# Mutating a minibinder against a Knr4/Smi1-like protein

The surface covered by this binder comprised a helix bearing both hydrophobic and acidic side chains, the loops flanking it, a nearby lysine and a histidine from a more distant loop. It belonged to a Knr4/Smi1-like domain-containing protein from Planctomycetaceae, which the 80-residue minibinder met with its second and third helices.

Target: MDYVEALLELAPPTDVPATSLTPLDFVEVEIKLQTTIPKDYQRILEAYRSGAFDKYLWLFSPFSKNQNVNLFEHLAIENELLEESFETELCDIVLWPAPEGLIPWAGTVNGDRIYWRTINHKTQVLVRETRSLNFQIFPLSISEFLVNALIEKIDVNCFPCDLPEDPFFQYESYD

Starting binder: MSALEELQAEADALIEEARKHYIDNKELLEEYARFADDYYDDPDEDYTEEQYAILDELLIAKYELYREYRERQAAKEAAQ

The predicted pose of the binder on its target:
């Protein structure tokens, strides 16, 4: 099943982007991240840029001019926060820039954070409950996680029941 | 020829073809980048670690060609 196409049918973007993202735009990001970007996340960014699903789940972008939804801004904040926490607790979750390190790609209005990591060349999604070190791990691609979370086919512990079924809210990118 | 040797030869040929195109050809570089990503991140394939090491050469070439492209474009702008 193509979960990016399923996402586009489920929550169509509200605007068509004026400019296209190209493979070279993603190469520049991959160099900065020191890792590949999952192809389905690239396709999602090409269609949605940044914004919110159900006015609840915010999609981050490495291209956004808005710090509140910029992937690199969140990466810096999360690494600083988690590095301190991991020094005082035993944890087997690894931080960026390690090869299997967490990269934040989304968050909730409550402050929960959603990451990907690459284990054995496969993408996993992790959800961290706000103000905690409680991680839930999903052996799913980004697009499969996103579709299944929005249709409530998977149980994400820190998400409320009955998410609003609002259209995708497109956040304007500042040039 | 083993499966591993066939993959190595295919990767070498793709990289060589990409390097033949001048780094001034943005569209061909974009096409190579897309192809390298598709080859590496194929959801229907369960490559071995040795096969992934060969596919990594496609990604390394992608980053090297991109850096060369950017350097050459910067040199052209500085010369104007």
């Amino acid at each position: 099943m193509d979960y990016v196409e399923a996402l586009l049918e489920l929550a169509p973007p509200t605007d068509v982007p004026a400019t296209s993202l190209t493979p070279l735009d993603f190469v520049e990001v991959e160099i900065k991240l020191q890792t590949t970007i999952p192809k389905d996340y690239q396709r999602i960014l090409e269609a949605y840029r940044s914004g919110a699903f159900d006015k609840y789940l915010w999609l981050f972008s490495p291209f956004s001019k808005n710090q509140n939804v910029n992937l690199f801004e969140h990466l810096a904040i999360e690494n600083e926060l988690l590095e301190e926490s991991f020094e005082t607790e035993l944890c087997d979750i690894v931080l960026w820039p390690a090869p299997e390190g967490l990269i934040p790609w989304a968050g909730t209005v409550n402050g929960d954070r959603i990451y990907w990591r690459t284990i054995n060349h496969k993408t996993q999604v992790l959800v961290r409950e706000t103000r905690s070190l409680n991680f839930q791990i999903f052996p799913l691609s980004i697009s499969e996680f996103l579709v299944n979370a929005l249709i409530e086919k998977i149980d994400v512990n820190c998400f409320p029941c009955d998410l609003p079924e609002d259209p995708f809210f497109q956040y304007e990118s500042y040039d | 020829m083993s499966a591993l040797e066939e993959l190595q030869a295919e990767a070498d040929a793709l990289i060589e073809e990409a390097r033949k195109h001048y780094i001034d050809n943005k569209e061909l570089l974009e096409e190579y980048a897309r192809f390298a990503d598709d080859y590496y991140d194929d959801p229907d394939e369960d490559y071995t670690e040795e096969q992934y090491a060969i596919l990594d050469e496609l990604l390394i070439a992608k980053y090297e060609l991109y850096r060369e492209y950017r350097e050459r474009q910067a040199a052209k702008e500085a010369a104007q």

All structures and outcomes were computed, and none was confirmed by experiment. Each mutant was built from and compared with the template, meaning the best design up to that point.

## Y52I, L59A and Y66R

With Y52I, L59A and Y66R, predicted affinity fell sharply. In helix 3, Y52 had rested against target H121, L59 had grazed target T36, and Y66 had covered target L24, V27, E28 and I31 while hydrogen-bonding to E28. The mutant could not be placed reliably. Arginine might complement target E28 but was probably a poor cover for the hydrophobic patch.

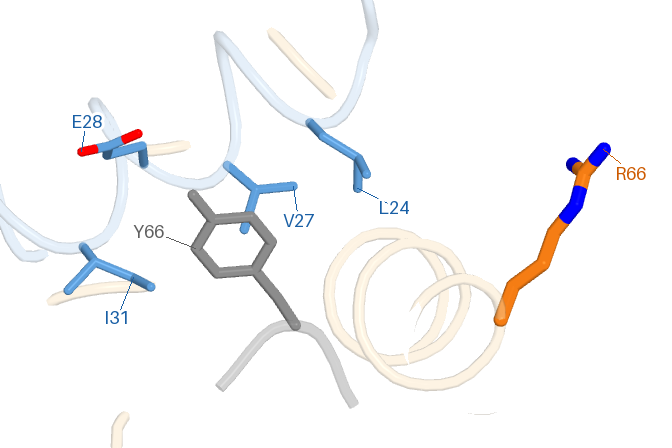
Y66R, overlaid on the template's pose near target L24, V27, E28 and I31, with the old side chain gray, the new one orange and target residues blue. In every panel, a dashed line is a polar contact in that particular model; the text counts only contacts that most of the models share.

## K26I, L59I and Y69M

When K26I, L59I and Y69M were introduced, binding was predicted to improve. I26 in helix 2 kept the lysine's contact with target L24. In helix 3, I59 and M69 settled against target T36 and L24, respectively, which their predecessors had only brushed. Closer nonpolar packing plausibly explained the joint gain, and this mutant became the template.

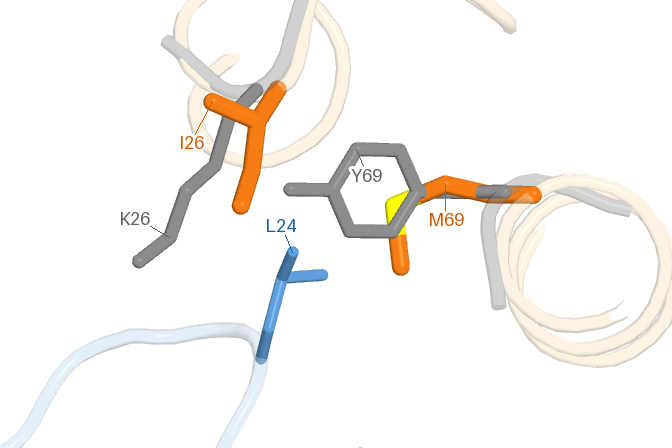
K26I and Y69M beside target L24.

## Y52D and E57A

What Y52D and E57A did to modelled binding was weaken it greatly, leaving no dependable complex. Within helix 3, E57 had made no lasting target contact, whereas Y52 had lain against target H121. Exchanging that ring for a short, charged side chain was therefore the likelier cause.

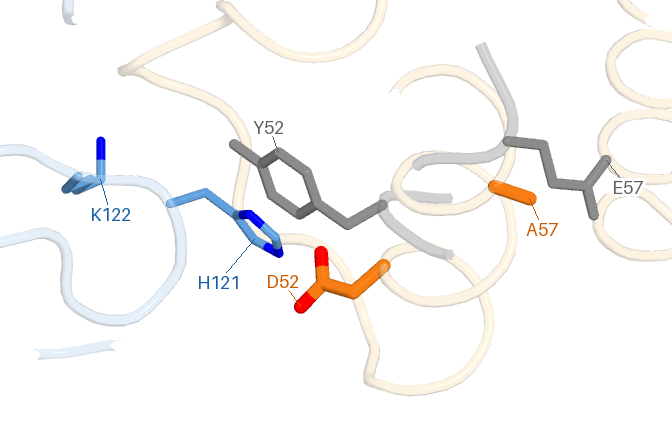
Y52D and E57A with target H121 and K122.

## I26V, D38I and R67S

Against the template, I26V, D38I and R67S were predicted to leave binding about the same. The shorter V26 and S67 only skimmed target L24 and I31, respectively, and I38 in helix 2 lost the aspartate's salt bridge to target K39. The contacts did not explain why these losses cost so little. The template was retained.

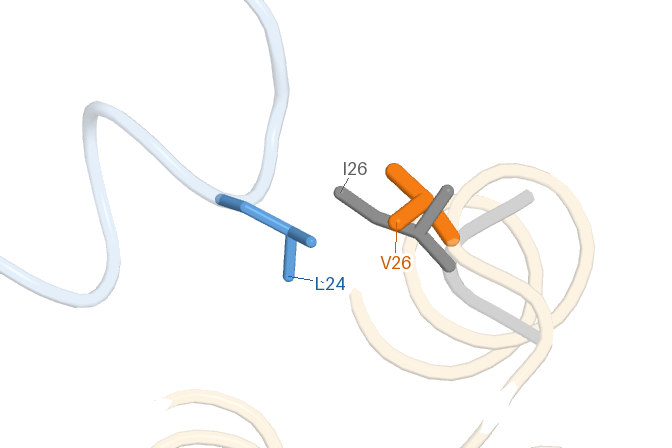
I26V beside target L24.

## E27I, K62Q and Y63D

The mutant carrying E27I, K62Q and Y63D was expected to bind far less well, and its placement was uncertain. Binder E27 had no regular partner, but in helix 3, K62 and Y63 had both contacted target V27 and engaged target E30, by a salt bridge and a hydrogen bond respectively. Removing the positive charge and adding an acid probably turned attraction into repulsion.

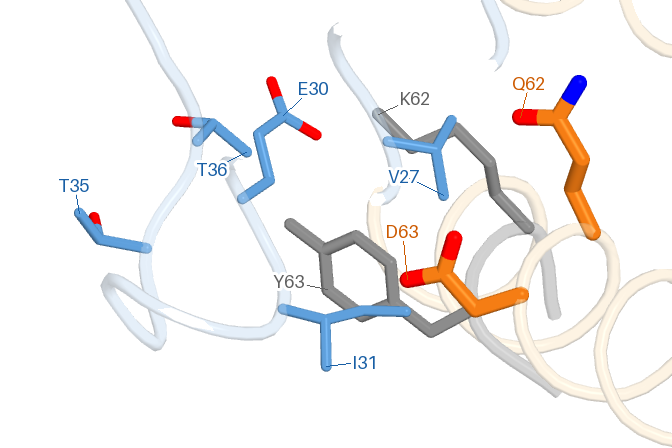
Y63D and K62Q, overlaid on the template's pose near target V27, E30, I31, T35 and T36.

## E30Y, D41E and E49T

With E30Y, D41E and E49T, computed affinity declined. Y30 still lay along target T22, P23 and L24, and E41 kept a hydrogen bond to the backbone of target K39, although the bond from its own backbone disappeared. T49 lost the glutamate's hydrogen bond to target H121. Either loss may have contributed.

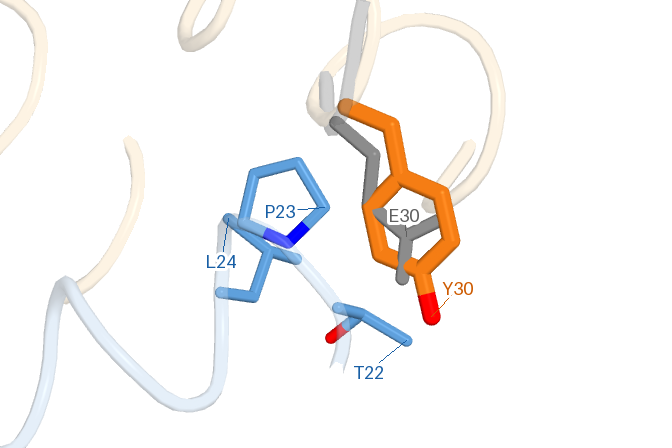
E30Y beside target T22, P23 and L24.

## D41Y, Y66R and R67F

When D41Y, Y66R and R67F were introduced, predicted binding weakened severely, and no trustworthy arrangement emerged. D41 had hydrogen-bonded to target K39, while Y66 and R67 had shared target I31. The recurrence of Y66R cast suspicion on it, although either new aromatic ring might also have fitted poorly.

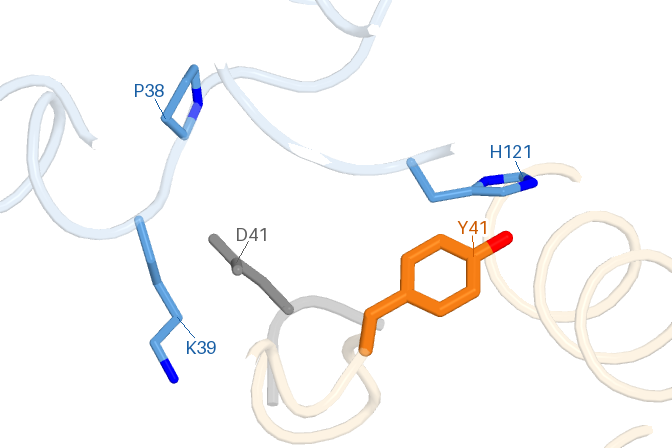
D41Y, overlaid on the template's pose near target P38, K39 and H121.

## E30Q, E49D and Y52I

The predicted effect of E30Q, E49D and Y52I was to weaken binding greatly. Binder E30 had lain across target T22, P23 and L24, while E49 and Y52 had held target H121 together. Shortening the acid and removing the ring may have released that histidine, but the complex was too uncertain to show this.

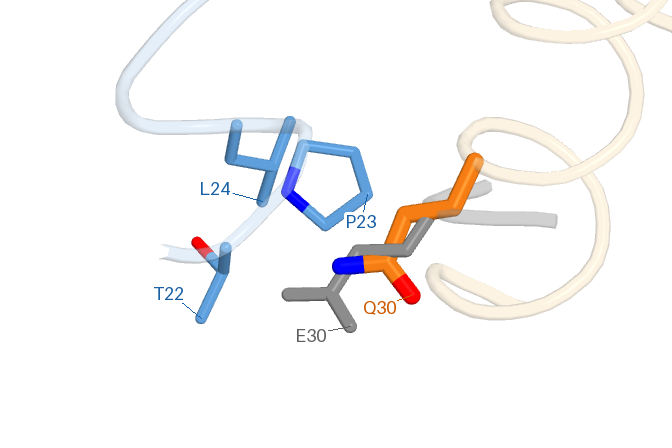
E30Q beside target T22, P23 and L24.

## D37S and D41Q

Compared with the template, D37S and D41Q gave a better predicted binder. In helix 2, D37 had sat near the like charge of target E30, whereas neutral S37 merely brushed target K39. Q41 hydrogen-bonded to the backbone of target I37 as well as K39. Unlike a carboxylate, an amide can both donate and accept hydrogen bonds, so better backbone pairing, relieved repulsion or both could account for the gain. This mutant became the template.

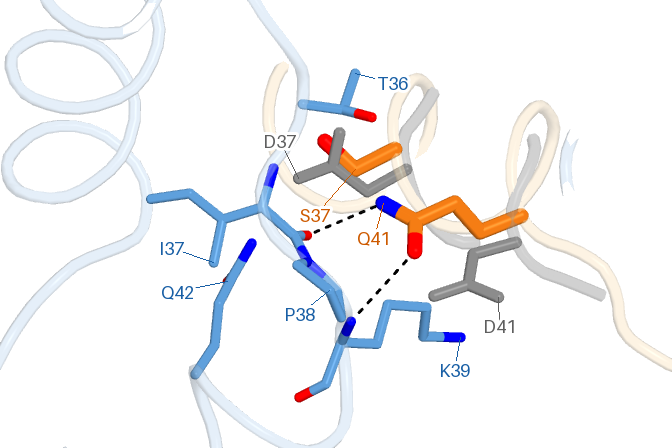
D41Q and D37S with target T36, I37, P38, K39 and Q42.

## E30D and R70A

The E30D and R70A mutant was expected to be much less able to bind, and it found no convincing position on the target. Alanine could not reproduce the salt bridge from R70 to target E28, and the shorter D30 may have covered less of target T22, P23 and L24.

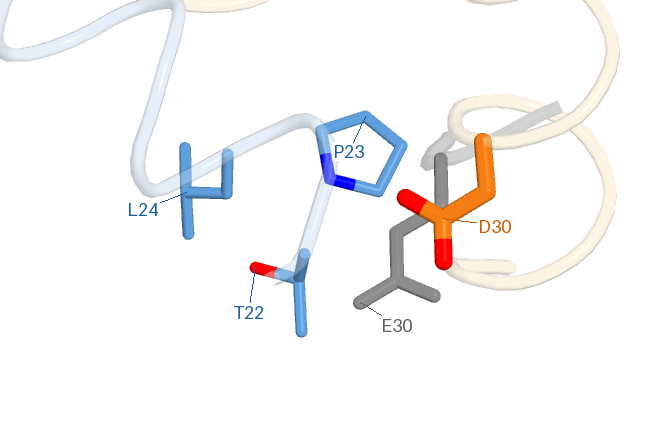
E30D beside target T22, P23 and L24.

## Q41Y, E49R and Y52K

With Q41Y, E49R and Y52K, modelled affinity dropped steeply. These mutations replaced the amide bonded to the backbone of target I37 and K39, along with both partners of target H121. New contacts could not be assigned, but two flexible cations probably substituted poorly for an acid and a ring.

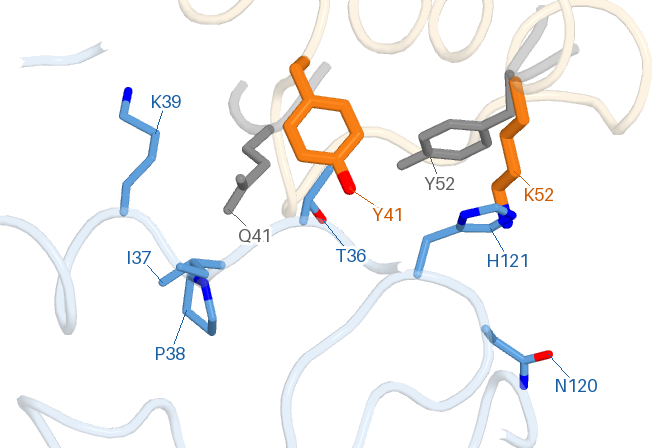
Q41Y and Y52K, overlaid on the template's pose near target T36 through K39, N120 and H121.

## L29R, A33R and R70L

Once L29R, A33R and R70L were introduced, predicted binding was far weaker and the docking unreliable. In helix 2, L29 had leaned on target L24, and A33 had lightly met target P23, L24 and V27. Arginines there may have crowded a nonpolar surface with charge, while L70 could not form the salt bridge to target E28.

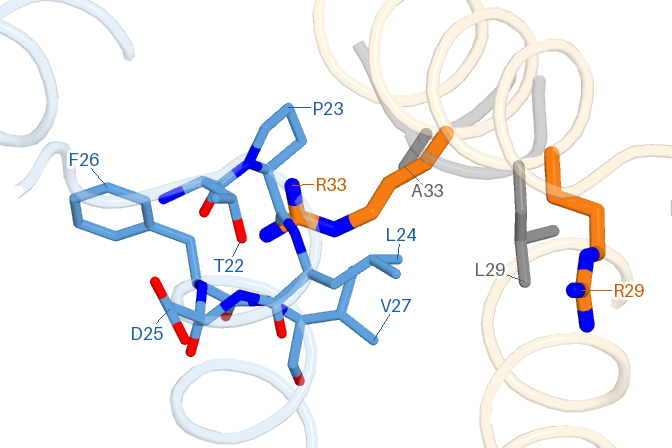
A33R and L29R, overlaid on the template's pose near target T22 through V27.

## Y52S and R67W

What Y52S and R67W did to computed binding was reduce it drastically, with no credible complex remaining. Serine was probably too small to replace the ring against target H121. Tryptophan may also have been too bulky where R67 had met target I31.

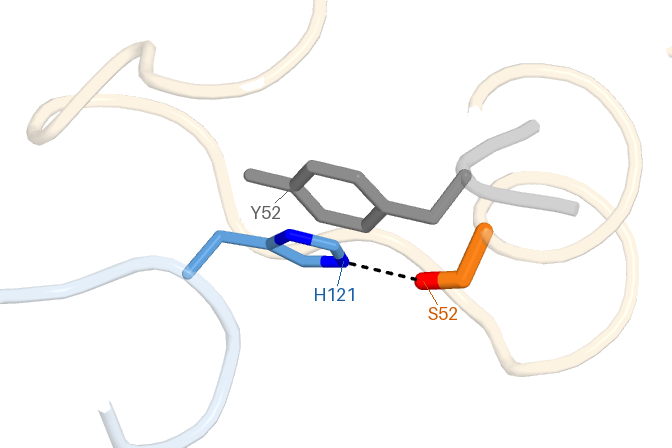
Y52S beside target H121.

## L29V and Y66Q

Relative to the template, L29V and Y66Q were predicted to make a far poorer binder, whose orientation remained unresolved. Both original side chains had contacted target L24. Glutamine could in principle still hydrogen-bond to target E28, suggesting that lost nonpolar coverage mattered.

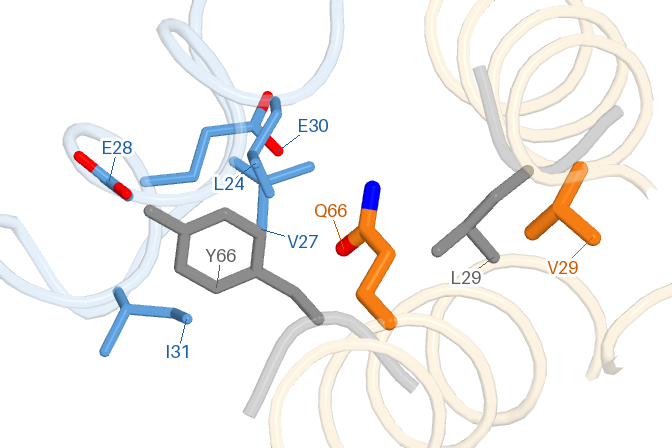
Y66Q and L29V with target L24, V27, E28, E30 and I31.

## R34A, Q41L and E49A

The R34A, Q41L and E49A mutant was expected to bind less well. A34 and L41 preserved contact with target P23 and K39, respectively, but the hydrogen bonds to target I37, K39 and H121 disappeared. A new backbone hydrogen bond between binder E45 and target K122 apparently did not compensate.

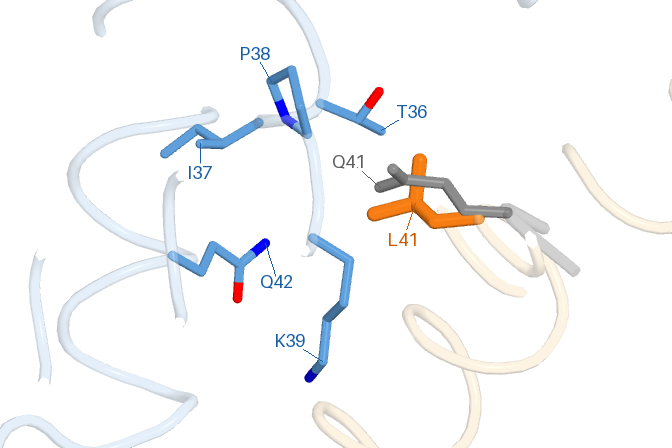
Q41L with target T36, I37, P38, K39 and Q42.

## Y40F and Y52L

With Y40F and Y52L, predicted affinity worsened greatly. F40 in helix 2 lost the tyrosine's contact with target T36. L52 still met target H121, yet the hydrogen bonds from E49 to that histidine and from Q41 to the target backbone were gone, despite a new salt bridge from binder D46 to target K122. One or both tyrosines may have helped to position their polar neighbours.

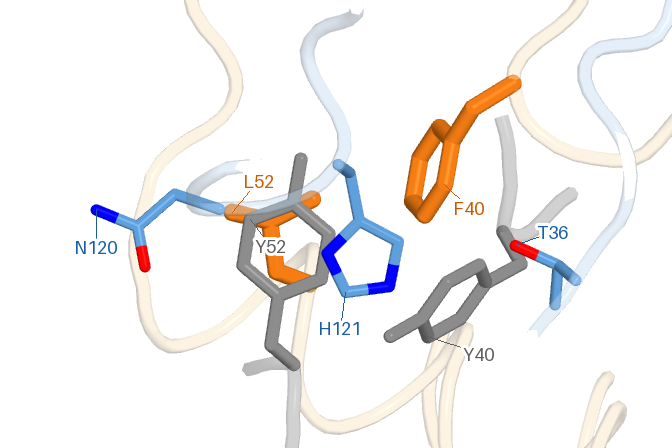
Y52L and Y40F with target T36, N120 and H121.

## E30Y and Y63H

When E30Y and Y63H were introduced, modelled binding became far weaker and the binder shifted. H63 retained contact with target I31 and the hydrogen bond to target E30, but lost target V27. Y30 left target T22, P23 and L24 and only grazed V27. Binder I26, Y40 and Q41 lost contacts, while D38, E45 and D56 gained others. Because Y30 had stayed in place in an earlier mutant, the smaller ring at position 63, or the combination, was the likelier cause.

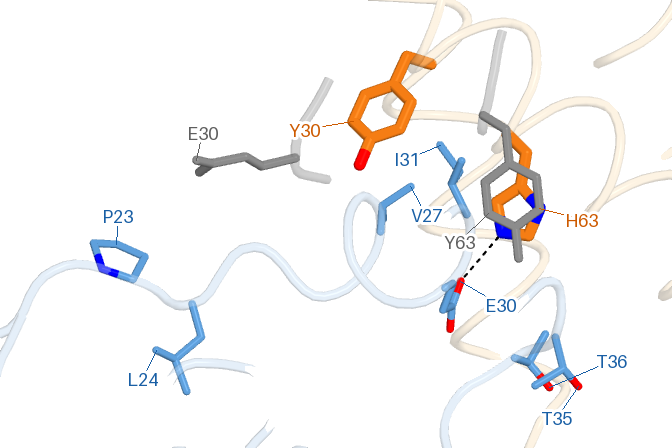
Y63H and E30Y with target P23, L24, V27, E30, I31, T35 and T36.

## K26I, D37S, D41Q, L59I and Y69M together

The best design carried these five mutations. Its interface was modelled with confidence, and its predicted binding was far better than that of the starting binder.

Final binder: MSALEELQAEADALIEEARKHYIDNIELLEEYARFASDYYQDPDEDYTEEQYAILDELIIAKYELYREMRERQAAKEAAQ

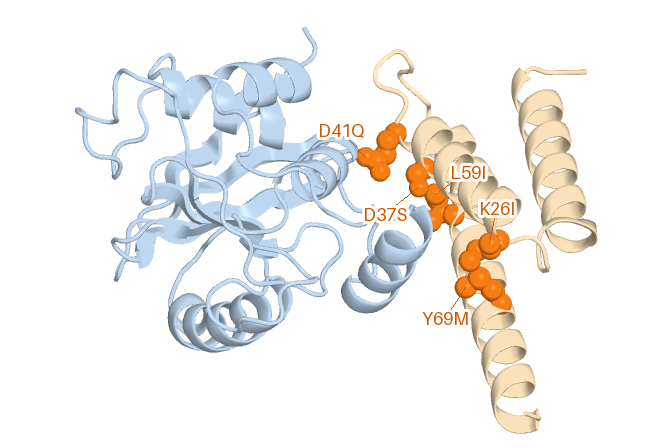
The final complex, with the target pale blue, the binder pale orange and the mutated side chains as orange spheres.

Because mutations always came in groups, preferences at single positions remained inferences. The predictions favored nonpolar side chains at binder positions 26, 29 and 69 around target L24, with I59 and Y40 against target T36. They favored tyrosines at 63 and 66, which covered target V27 and I31 while hydrogen-bonding to target E30 and E28, and basic residues at 62 and 70 to pair with those acids. At the target loops, they favored glutamine at binder position 41 for backbone hydrogen bonds, and E49 with Y52 for target H121.

The predictions also favored a neutral residue at binder position 37 and keeping glutamate at 30. They argued against placing acids near target E30, putting bulky charges beside target L24, or replacing the interface tyrosines, since every mutant lacking Y52, Y63 or Y66 was predicted to bind far worse.